The target is a response regulator transcription factor from Alphaproteobacteria, possibly just one domain of it.

Target sequence: MAGGMTALLVVEDDPFQRETVCAYLAGQGFAVEGVGDGAAFRAAVAQAMPDAALVDIGLPGEDGFSLARWLRAQSPTVGIIMLTAASDLVDRVVGLESGADDYVTKPFEPRELLARLRAVMRRAGPEGARPAAAAA

Starting nanobody, numbered sequentially along the chain: QVQLQESGGGLVQPGGSLRLSCAASGSISRINLTGWYRQAPGKQRELVAAIFSSGFTNYADSVKGRFTISRDNAKNTVYLQMNSLKPEDTAVYYCTARLYRSSDDYWGQGTQVTVSS

Modelled complex:
Amino acid sequence: MAGGMTALLVVEDDPFQRETVCAYLAGQGFAVEGVGDGAAFRAAVAQAMPDAALVDIGLPGEDGFSLARWLRAQSPTVGIIMLTAASDLVDRVVGLESGADDYVTKPFEPRELLARLRAVMRRAGPEGARPAAAAA
Amino acid sequence: QVQLQESGGGLVQPGGSLRLSCAASGSISRINLTGWYRQAPGKQRELVAAIFSSGFTNYADSVKGRFTISRDNAKNTVYLQMNSLKPEDTAVYYCTARLYRSSDDYWGQGTQVTVSS
Repeated sequence: MAGGMTALLVVEDDPFQRETVCAYLAGQGFAVEGVGDGAAFRAAVAQAMPDAALVDIGLPGEDGFSLARWLRAQSPTVGIIMLTAASDLVDRVVGLESGADDYVTKPFEPRELLARLRAVMRRAGPEGARPAAAAA
Repeated sequence: QVQLQESGGGLVQPGGSLRLSCAASGSISRINLTGWYRQAPGKQRELVAAIFSSGFTNYADSVKGRFTISRDNAKNTVYLQMNSLKPEDTAVYYCTARLYRSSDDYWGQGTQVTVSS
């Protein structure tokens, strides 16, 4: 049997935003877990490494860039997308240094989020590159 | 090594119910994520429901409100309660599991569910 589950982990401190993102992604066929802070994020990763993580920059306490750096140190292959505030050229530079693969500005277009997530996971596949036909 | 065995499939009329079971056996390490996929003739396999070790659950939009996934850790068994079944739910249903710190998924052989008058 080919294929497997795609497991996502979302960290977002706003419970309504967290529920909205998780519900959307679950509706798209992902297995999605949502947590509210960095401690819960680290605990969830300790249980199992996700295939990709969505990390909000604006978390209370430990900032999202620190979580992304930590997660990248745990896994060179996990997909990491930062959820960023609209006015954030500086945040984008820091995001690139965090080991993140991409970013999505909040409020985000659901279809843009999905497209970027799929692209990140395509690059993170076994041996890296997916077939060229996926060229997105 | 983990083996997954599905049961509970069969023929049912529209509006009916079935309960699928997936029993895990073998060298059972910590299971992080279990779920149910289905594949109808001529269609791609799709996620139906998933449950994480934390208890967090997900459902495909097409089954929300009708299907419920649950787990009995003492029996290493995951269930899919399927209510209000429709002809479009007809498919082979596969159980799958991912272990702690593993990138590999284990799959059962599948159980046929047929919804027809």

Every structure and binding outcome here came from a model, and none was measured.

The first mutant carried N32S and N58F. In the binder, Asn32 of CDR1 had rested on the target's Ala48, while Asn58 of CDR2 had lain against the target's Ala26, Ala31 and Val32 and hydrogen-bonded to the Val32 backbone. With these mutations, predicted affinity fell steeply, and the starting nanobody remained the working design. No reliable pose emerged. A phenyl ring cannot make asparagine's hydrogen bond and may have been too large, but either mutation could have been responsible.

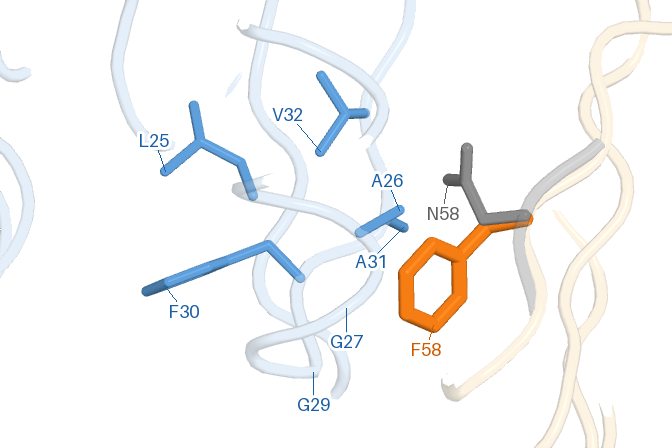
N58F, overlaid on the earlier pose near the target's Ala26, Ala31 and Val32, with the old side chain gray, the new one orange and target residues blue. Only one of the repeated predictions is pictured each time, with dashes for its possible hydrogen bonds; a bond that most other predictions lack is treated as absent in the text.

The next mutant combined R30T with N58W. The binder's Arg30, in CDR1, had made no lasting contact, whereas Asn58 had bonded to the target's backbone. Introducing the pair greatly lowered predicted affinity, and neither was kept. Again the model could not place the binder with confidence. Tryptophan was the likelier cause, since it put a large ring at a contact position.

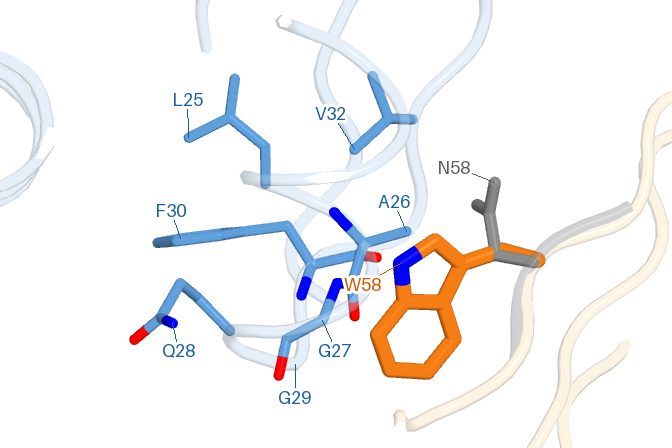
N58W, overlaid on the earlier pose near the target's Ala26, Phe30 and Val32.

F56S changed a CDR2 residue whose ring had lain across the target's Val32, Glu33 and Gly34. The model flagged a likely affinity gain, and this mutant became the working design. Ser56 only grazed Glu33, so the improvement came with less contact. Perhaps the ring had been an awkward fit beside the charged glutamate.

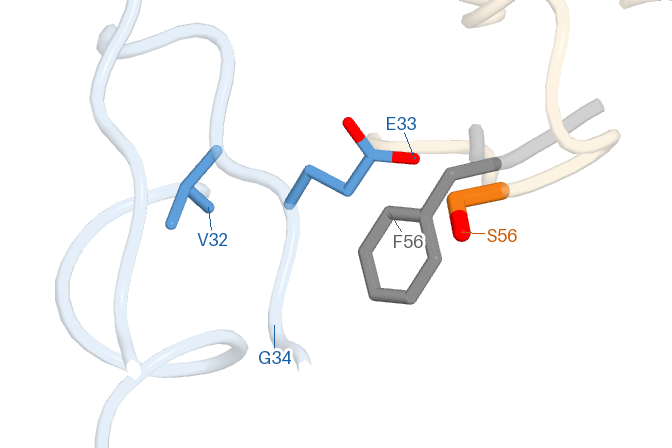
F56S with the target's Val32, Glu33 and Gly34.

S56I then replaced that lightly touching serine with a branched hydrophobic residue. The mutant was predicted to associate about as readily as the working design, so serine stayed. Ile56 leaned on the target's Glu33. Elsewhere, the binder's Asp61 reached the target's Gly27, while the binder's Ser53 lost a hydrogen bond to the target's Gln47. Extra packing at position 56 apparently offered little.

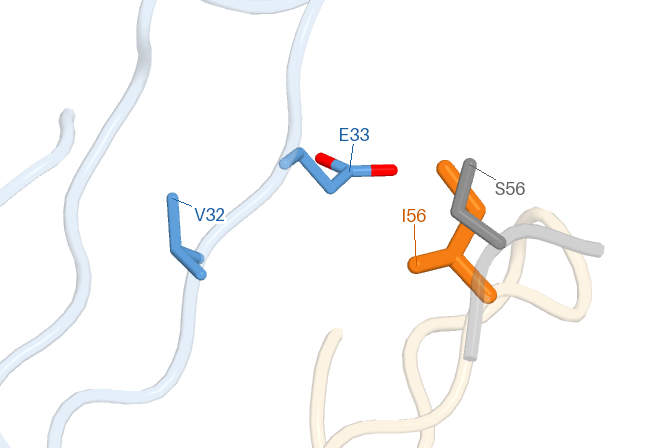
S56I beside the target's Val32 and Glu33.

N58S shortened the binder's Asn58, which in the working design touched the target's Ala26 and Val32 and bonded to the Val32 backbone. Through this mutation predicted affinity rose, and it was carried forward. Ser58 hydrogen-bonded to the backbone of both Phe30 and Val32 and sat against Ala31 and Val32. Some contacts elsewhere disappeared, including that of the binder's Leu47 with the target's Gly29. The shorter side chain probably fitted more easily against the target's strand.

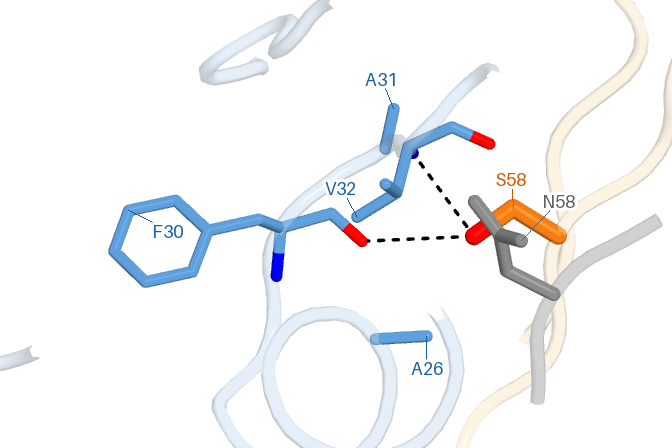
N58S with the target's Ala26, Phe30, Ala31 and Val32.

S58Y exchanged that serine, with its bonds to the target's Phe30 and Val32, for a hydroxyl-bearing ring. Introducing it sharply lowered predicted affinity, and Ser58 was retained. The mutant had no dependable pose. As a lone mutation, it supported what the phenylalanine and tryptophan mutants had suggested: this position seemed to lack room for an aromatic ring.

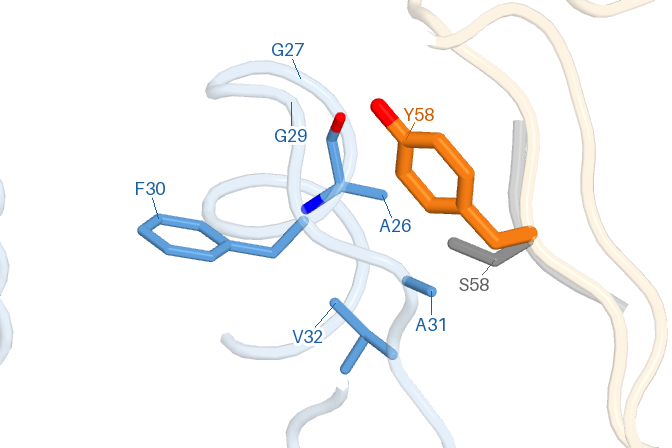
S58Y, overlaid on the earlier pose near the target's Phe30, Ala31 and Val32.

D105L altered CDR3, where Asp105 had touched the target's Gly4 and hydrogen-bonded to the backbone of Met5. The model flagged a likely affinity loss, and aspartate stayed. Leu105 rested on Gly4 and Met5 without the hydrogen bond, and the binder's Thr96 and Arg98 stopped packing against Met5. Hydrophobic contact seemed a poor substitute for a polar bond to this exposed backbone.

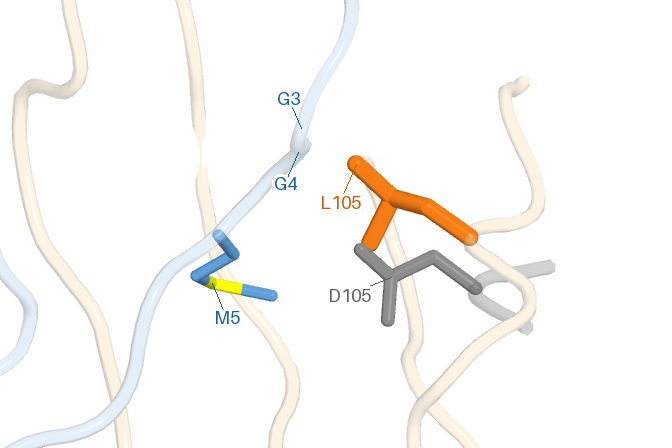
D105L beside the target's Gly3, Gly4 and Met5.

S53G and R98F were made together. Ser53 in CDR2 had brushed the target's Gln47, while Arg98 in CDR3 had lain against the target's Met5, bonded to its backbone and formed a salt bridge with Asp51. The mutant was predicted to associate far less readily than the working design and was dropped. It adopted a different pose, with Phe98 on the target's Ala85, Ser87 and Val90, and Gly53 just reaching the target's Asp63. Losing arginine's polar contacts plausibly released the original pose, although R98F was not tested alone.

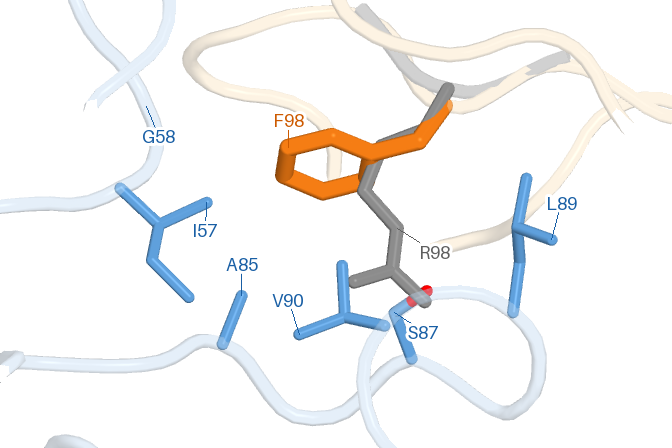
R98F, with the old binder overlaid on the new pose, near the target's Ala85, Ser87 and Val90.

Another mutant paired N32Y with S58G. The binder's Asn32 had touched the target's Ala48, and Ser58 had bonded to the backbone of the target's Phe30 and Val32. With these changes predicted affinity rose, and both entered the working design. Tyr32 still rested on Ala48, while Gly58 only skimmed Ala26. The binder's Tyr59 and Asp61 gained backbone-to-backbone hydrogen bonds with the target's Gly27, and its Arg45 met the target's Gly3, though Ser56 lost contact with Glu33. Removing the side chain at 58 may have let the neighboring backbone approach the target, but the credit could not be divided between the mutations.

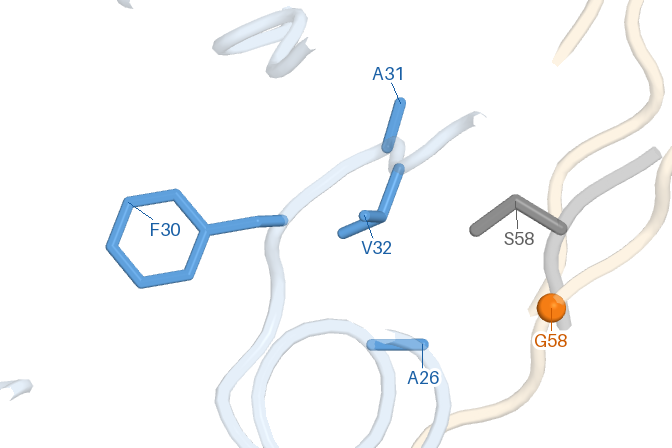
S58G with the target's Ala26, Phe30, Ala31 and Val32.

G35E and F52L came next. Gly35 in CDR1 had lain at the edge of the target's Met5, and Phe52 in CDR2 had covered the target's Ala31, Val32 and Glu33. Introducing them cut predicted affinity severely, and both were discarded. No convincing pose was found. Glutamate could have crowded the methionine with a charge, leucine could have left the strand poorly covered, or both.

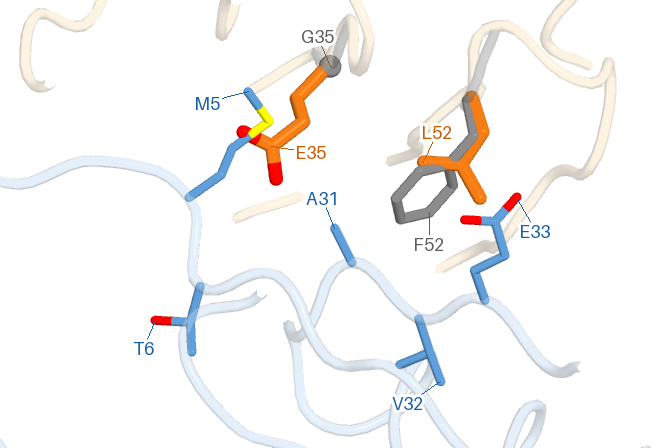
F52L and G35E, overlaid on the earlier pose near the target's Met5, Ala31, Val32 and Glu33.

T34G and Y100F changed Thr34 in CDR1, which had scarcely reached the target's Met5, and Tyr100 in CDR3, which had rested on the target's Gln47. The model indicated little change in affinity, and the working design stood. Gly34 and Phe100 kept much the same contacts, while hydrogen bonds from the binder's framework to the target's N-terminus were rearranged. Neither the threonine side chain nor the tyrosine hydroxyl appeared essential.

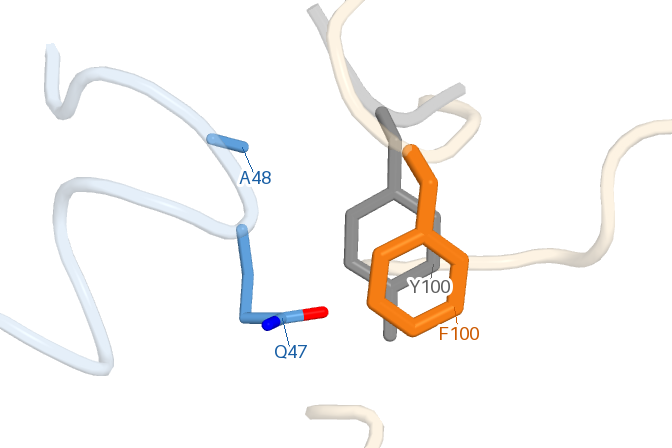
Y100F beside the target's Gln47 and Ala48.

T96W and R98H both lay in CDR3. Each original residue had touched the target's Met5, and Arg98 had also bonded to its backbone and paired with the target's Asp51. This mutant was predicted to associate much less readily, and it was set aside. Its pose was uncertain. Tryptophan may have crowded Met5, while histidine, shorter than arginine and mostly uncharged, would probably not sustain the salt bridge. The two effects could not be separated.

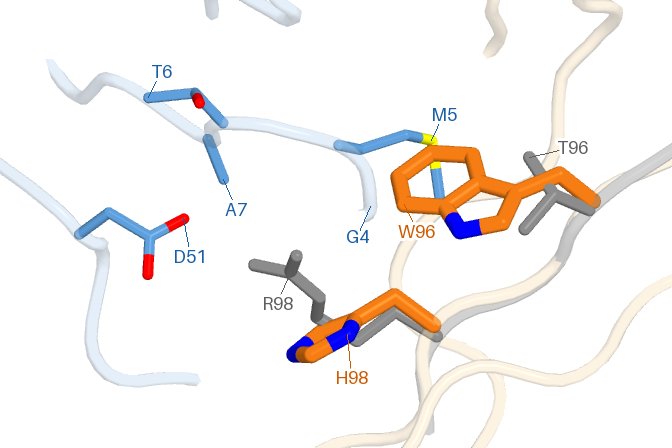
T96W and R98H, overlaid on the earlier pose near the target's Met5 and Asp51.

D105F returned to the binder's aspartate that hydrogen-bonded to the backbone of the target's Met5. Through this mutation predicted affinity fell a long way, and Asp105 was kept. Phe105 lay on Gly4 and Met5 without that bond, and the binder's Arg45 lost its hold on the target's Gly3. New contacts elsewhere, such as the binder's Tyr32 with the target's Ala7, did not compensate. As with leucine, the missing polar bond was a likely cause.

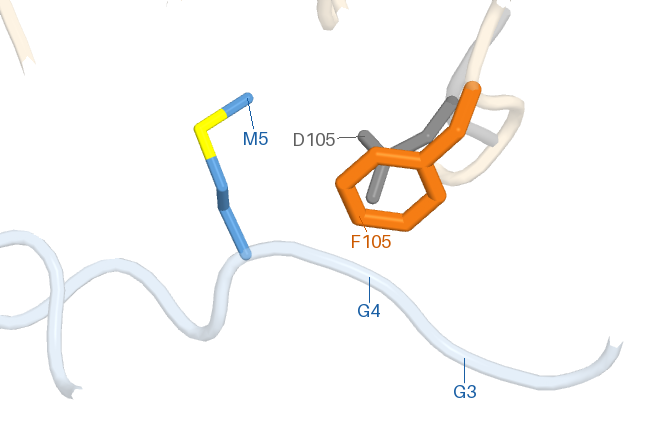
D105F with the target's Gly3, Gly4 and Met5.

T34I and Y100L revisited the binder's Thr34, on the fringe of the target's Met5, and Tyr100, against the target's Gln47. Introducing them kept predicted affinity about level, and they were not adopted. Ile34 still made only glancing contact, and Leu100 still met Gln47. The binder's Tyr32 gained a hydrogen bond to the target's Glu33, while Arg45 let go of Gly3. Both mutated positions seemed tolerant, and position 100 apparently did not need a ring.

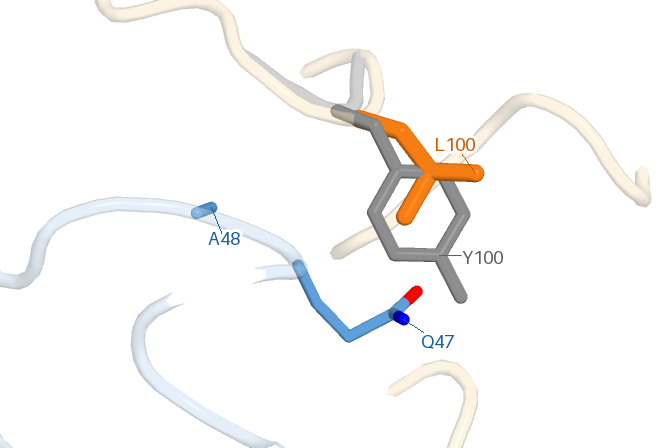
Y100L beside the target's Gln47 and Ala48.

S54R lengthened a CDR2 residue that had hydrogen-bonded to the target's Glu33. The model indicated essentially unchanged affinity, so serine remained. Arg54 formed a salt bridge with Glu33, touched the target's Ala44 and hydrogen-bonded to its Gln47. These contacts did not explain the flat result, though the cost of desolvating and ordering a long charged side chain may have offset them.

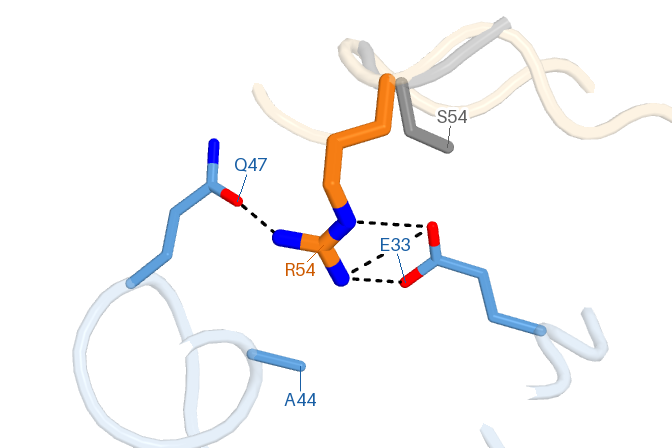
S54R with the target's Glu33, Ala44 and Gln47.

Y32L replaced the CDR1 tyrosine that rested on the target's Ala48. The mutant was predicted to associate far less readily than the working design, and tyrosine was retained. The model settled on no trustworthy pose. One small packing contact hardly explained so large a loss. Since asparagine had also supported a pose in earlier designs, a polar group may have mattered here.

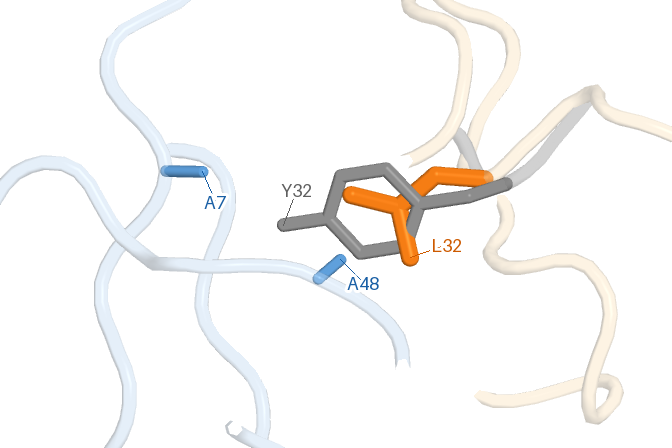
Y32L, overlaid on the earlier pose near the target's Ala7 and Ala48.

F52L was then made alone, removing the binder's ring from the target's Ala31, Val32 and Glu33. With this mutation predicted affinity dropped sharply, and Phe52 stayed. No reliable pose remained. Leucine is hydrophobic too, so the broad, flat shape of phenylalanine was probably what suited the strand. F52L was thus enough to account for the earlier paired loss, leaving the effect of G35E unknown.

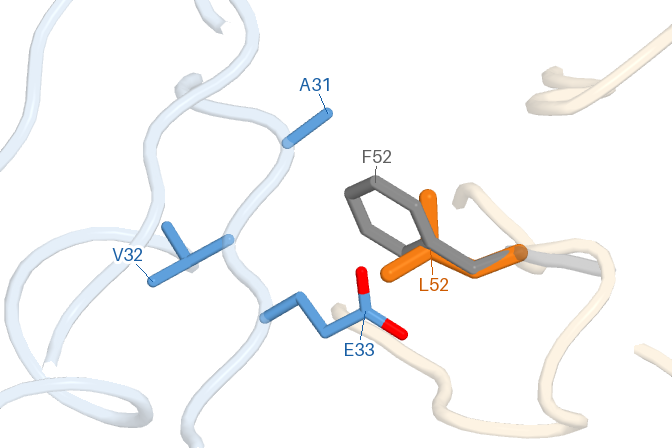
F52L, overlaid on the earlier pose near the target's Ala31, Val32 and Glu33.

Y32F and D105P changed the binder's Tyr32, against the target's Ala48, and Asp105, bonded to the backbone of the target's Met5. Introducing both greatly lowered predicted affinity, and the working design was unchanged. The binder could not be placed with confidence. Proline removed the carboxylate and constrained CDR3, which could have sufficed, so the value of the tyrosine hydroxyl remained unsettled.

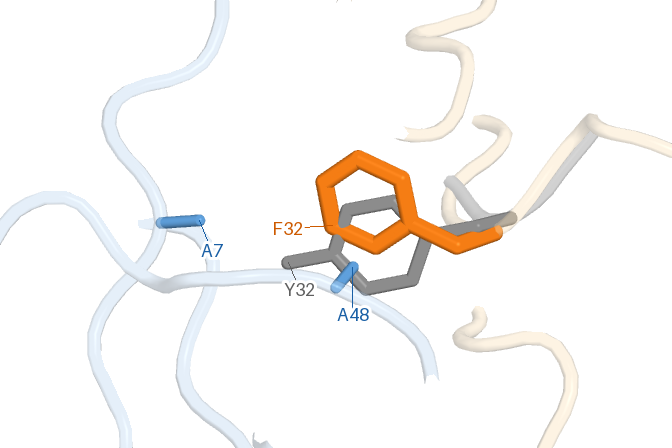
Y32F beside the target's Ala7 and Ala48.

The best design overall carried N32Y, F56S and N58G, the glycine having arrived by way of serine. It was predicted to bind far better than the starting nanobody, with a confidently modelled interface.

Final sequence: QVQLQESGGGLVQPGGSLRLSCAASGSISRIYLTGWYRQAPGKQRELVAAIFSSGSTGYADSVKGRFTISRDNAKNTVYLQMNSLKPEDTAVYYCTARLYRSSDDYWGQGTQVTVSS

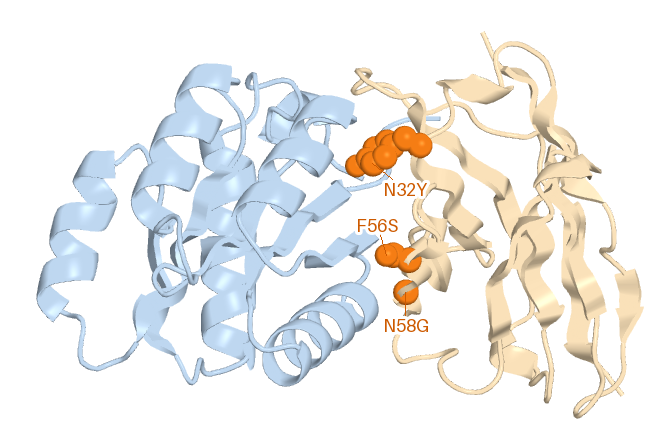
The whole final complex, with the target pale blue, the binder pale orange and the side chains that differ from the start as orange spheres.

The predictions favored a binder that held both the target's N-terminus and its stretch from Gly27 to Glu33. The binder's Leu33, Tyr37, Leu47, Thr96 and Arg98 surrounded the target's Met5, while Tyr37, Arg45, Arg98 and Asp105 hydrogen-bonded to the N-terminal backbone. Aspartate was preferred over hydrophobic residues at 105. Arginine at 98, paired with the target's Asp51, also looked worth keeping, although it was only ever changed alongside another residue.

Along the target's strand, the predictions favored phenylalanine at binder position 52 and a very small residue at 58, with the backbone of Tyr59 and Asp61 bonding to the target's Gly27. Serine sufficed at 54 and 56, and tyrosine was the favored residue at 32, against the target's Ala48. Binder positions 34 and 100 tolerated the substitutions tried. The changes to avoid, on these predictions, were aromatic rings at 56 and especially 58, leucine at 32 or 52, and hydrophobic side chains in place of the polar CDR3 contacts with the target's N-terminus.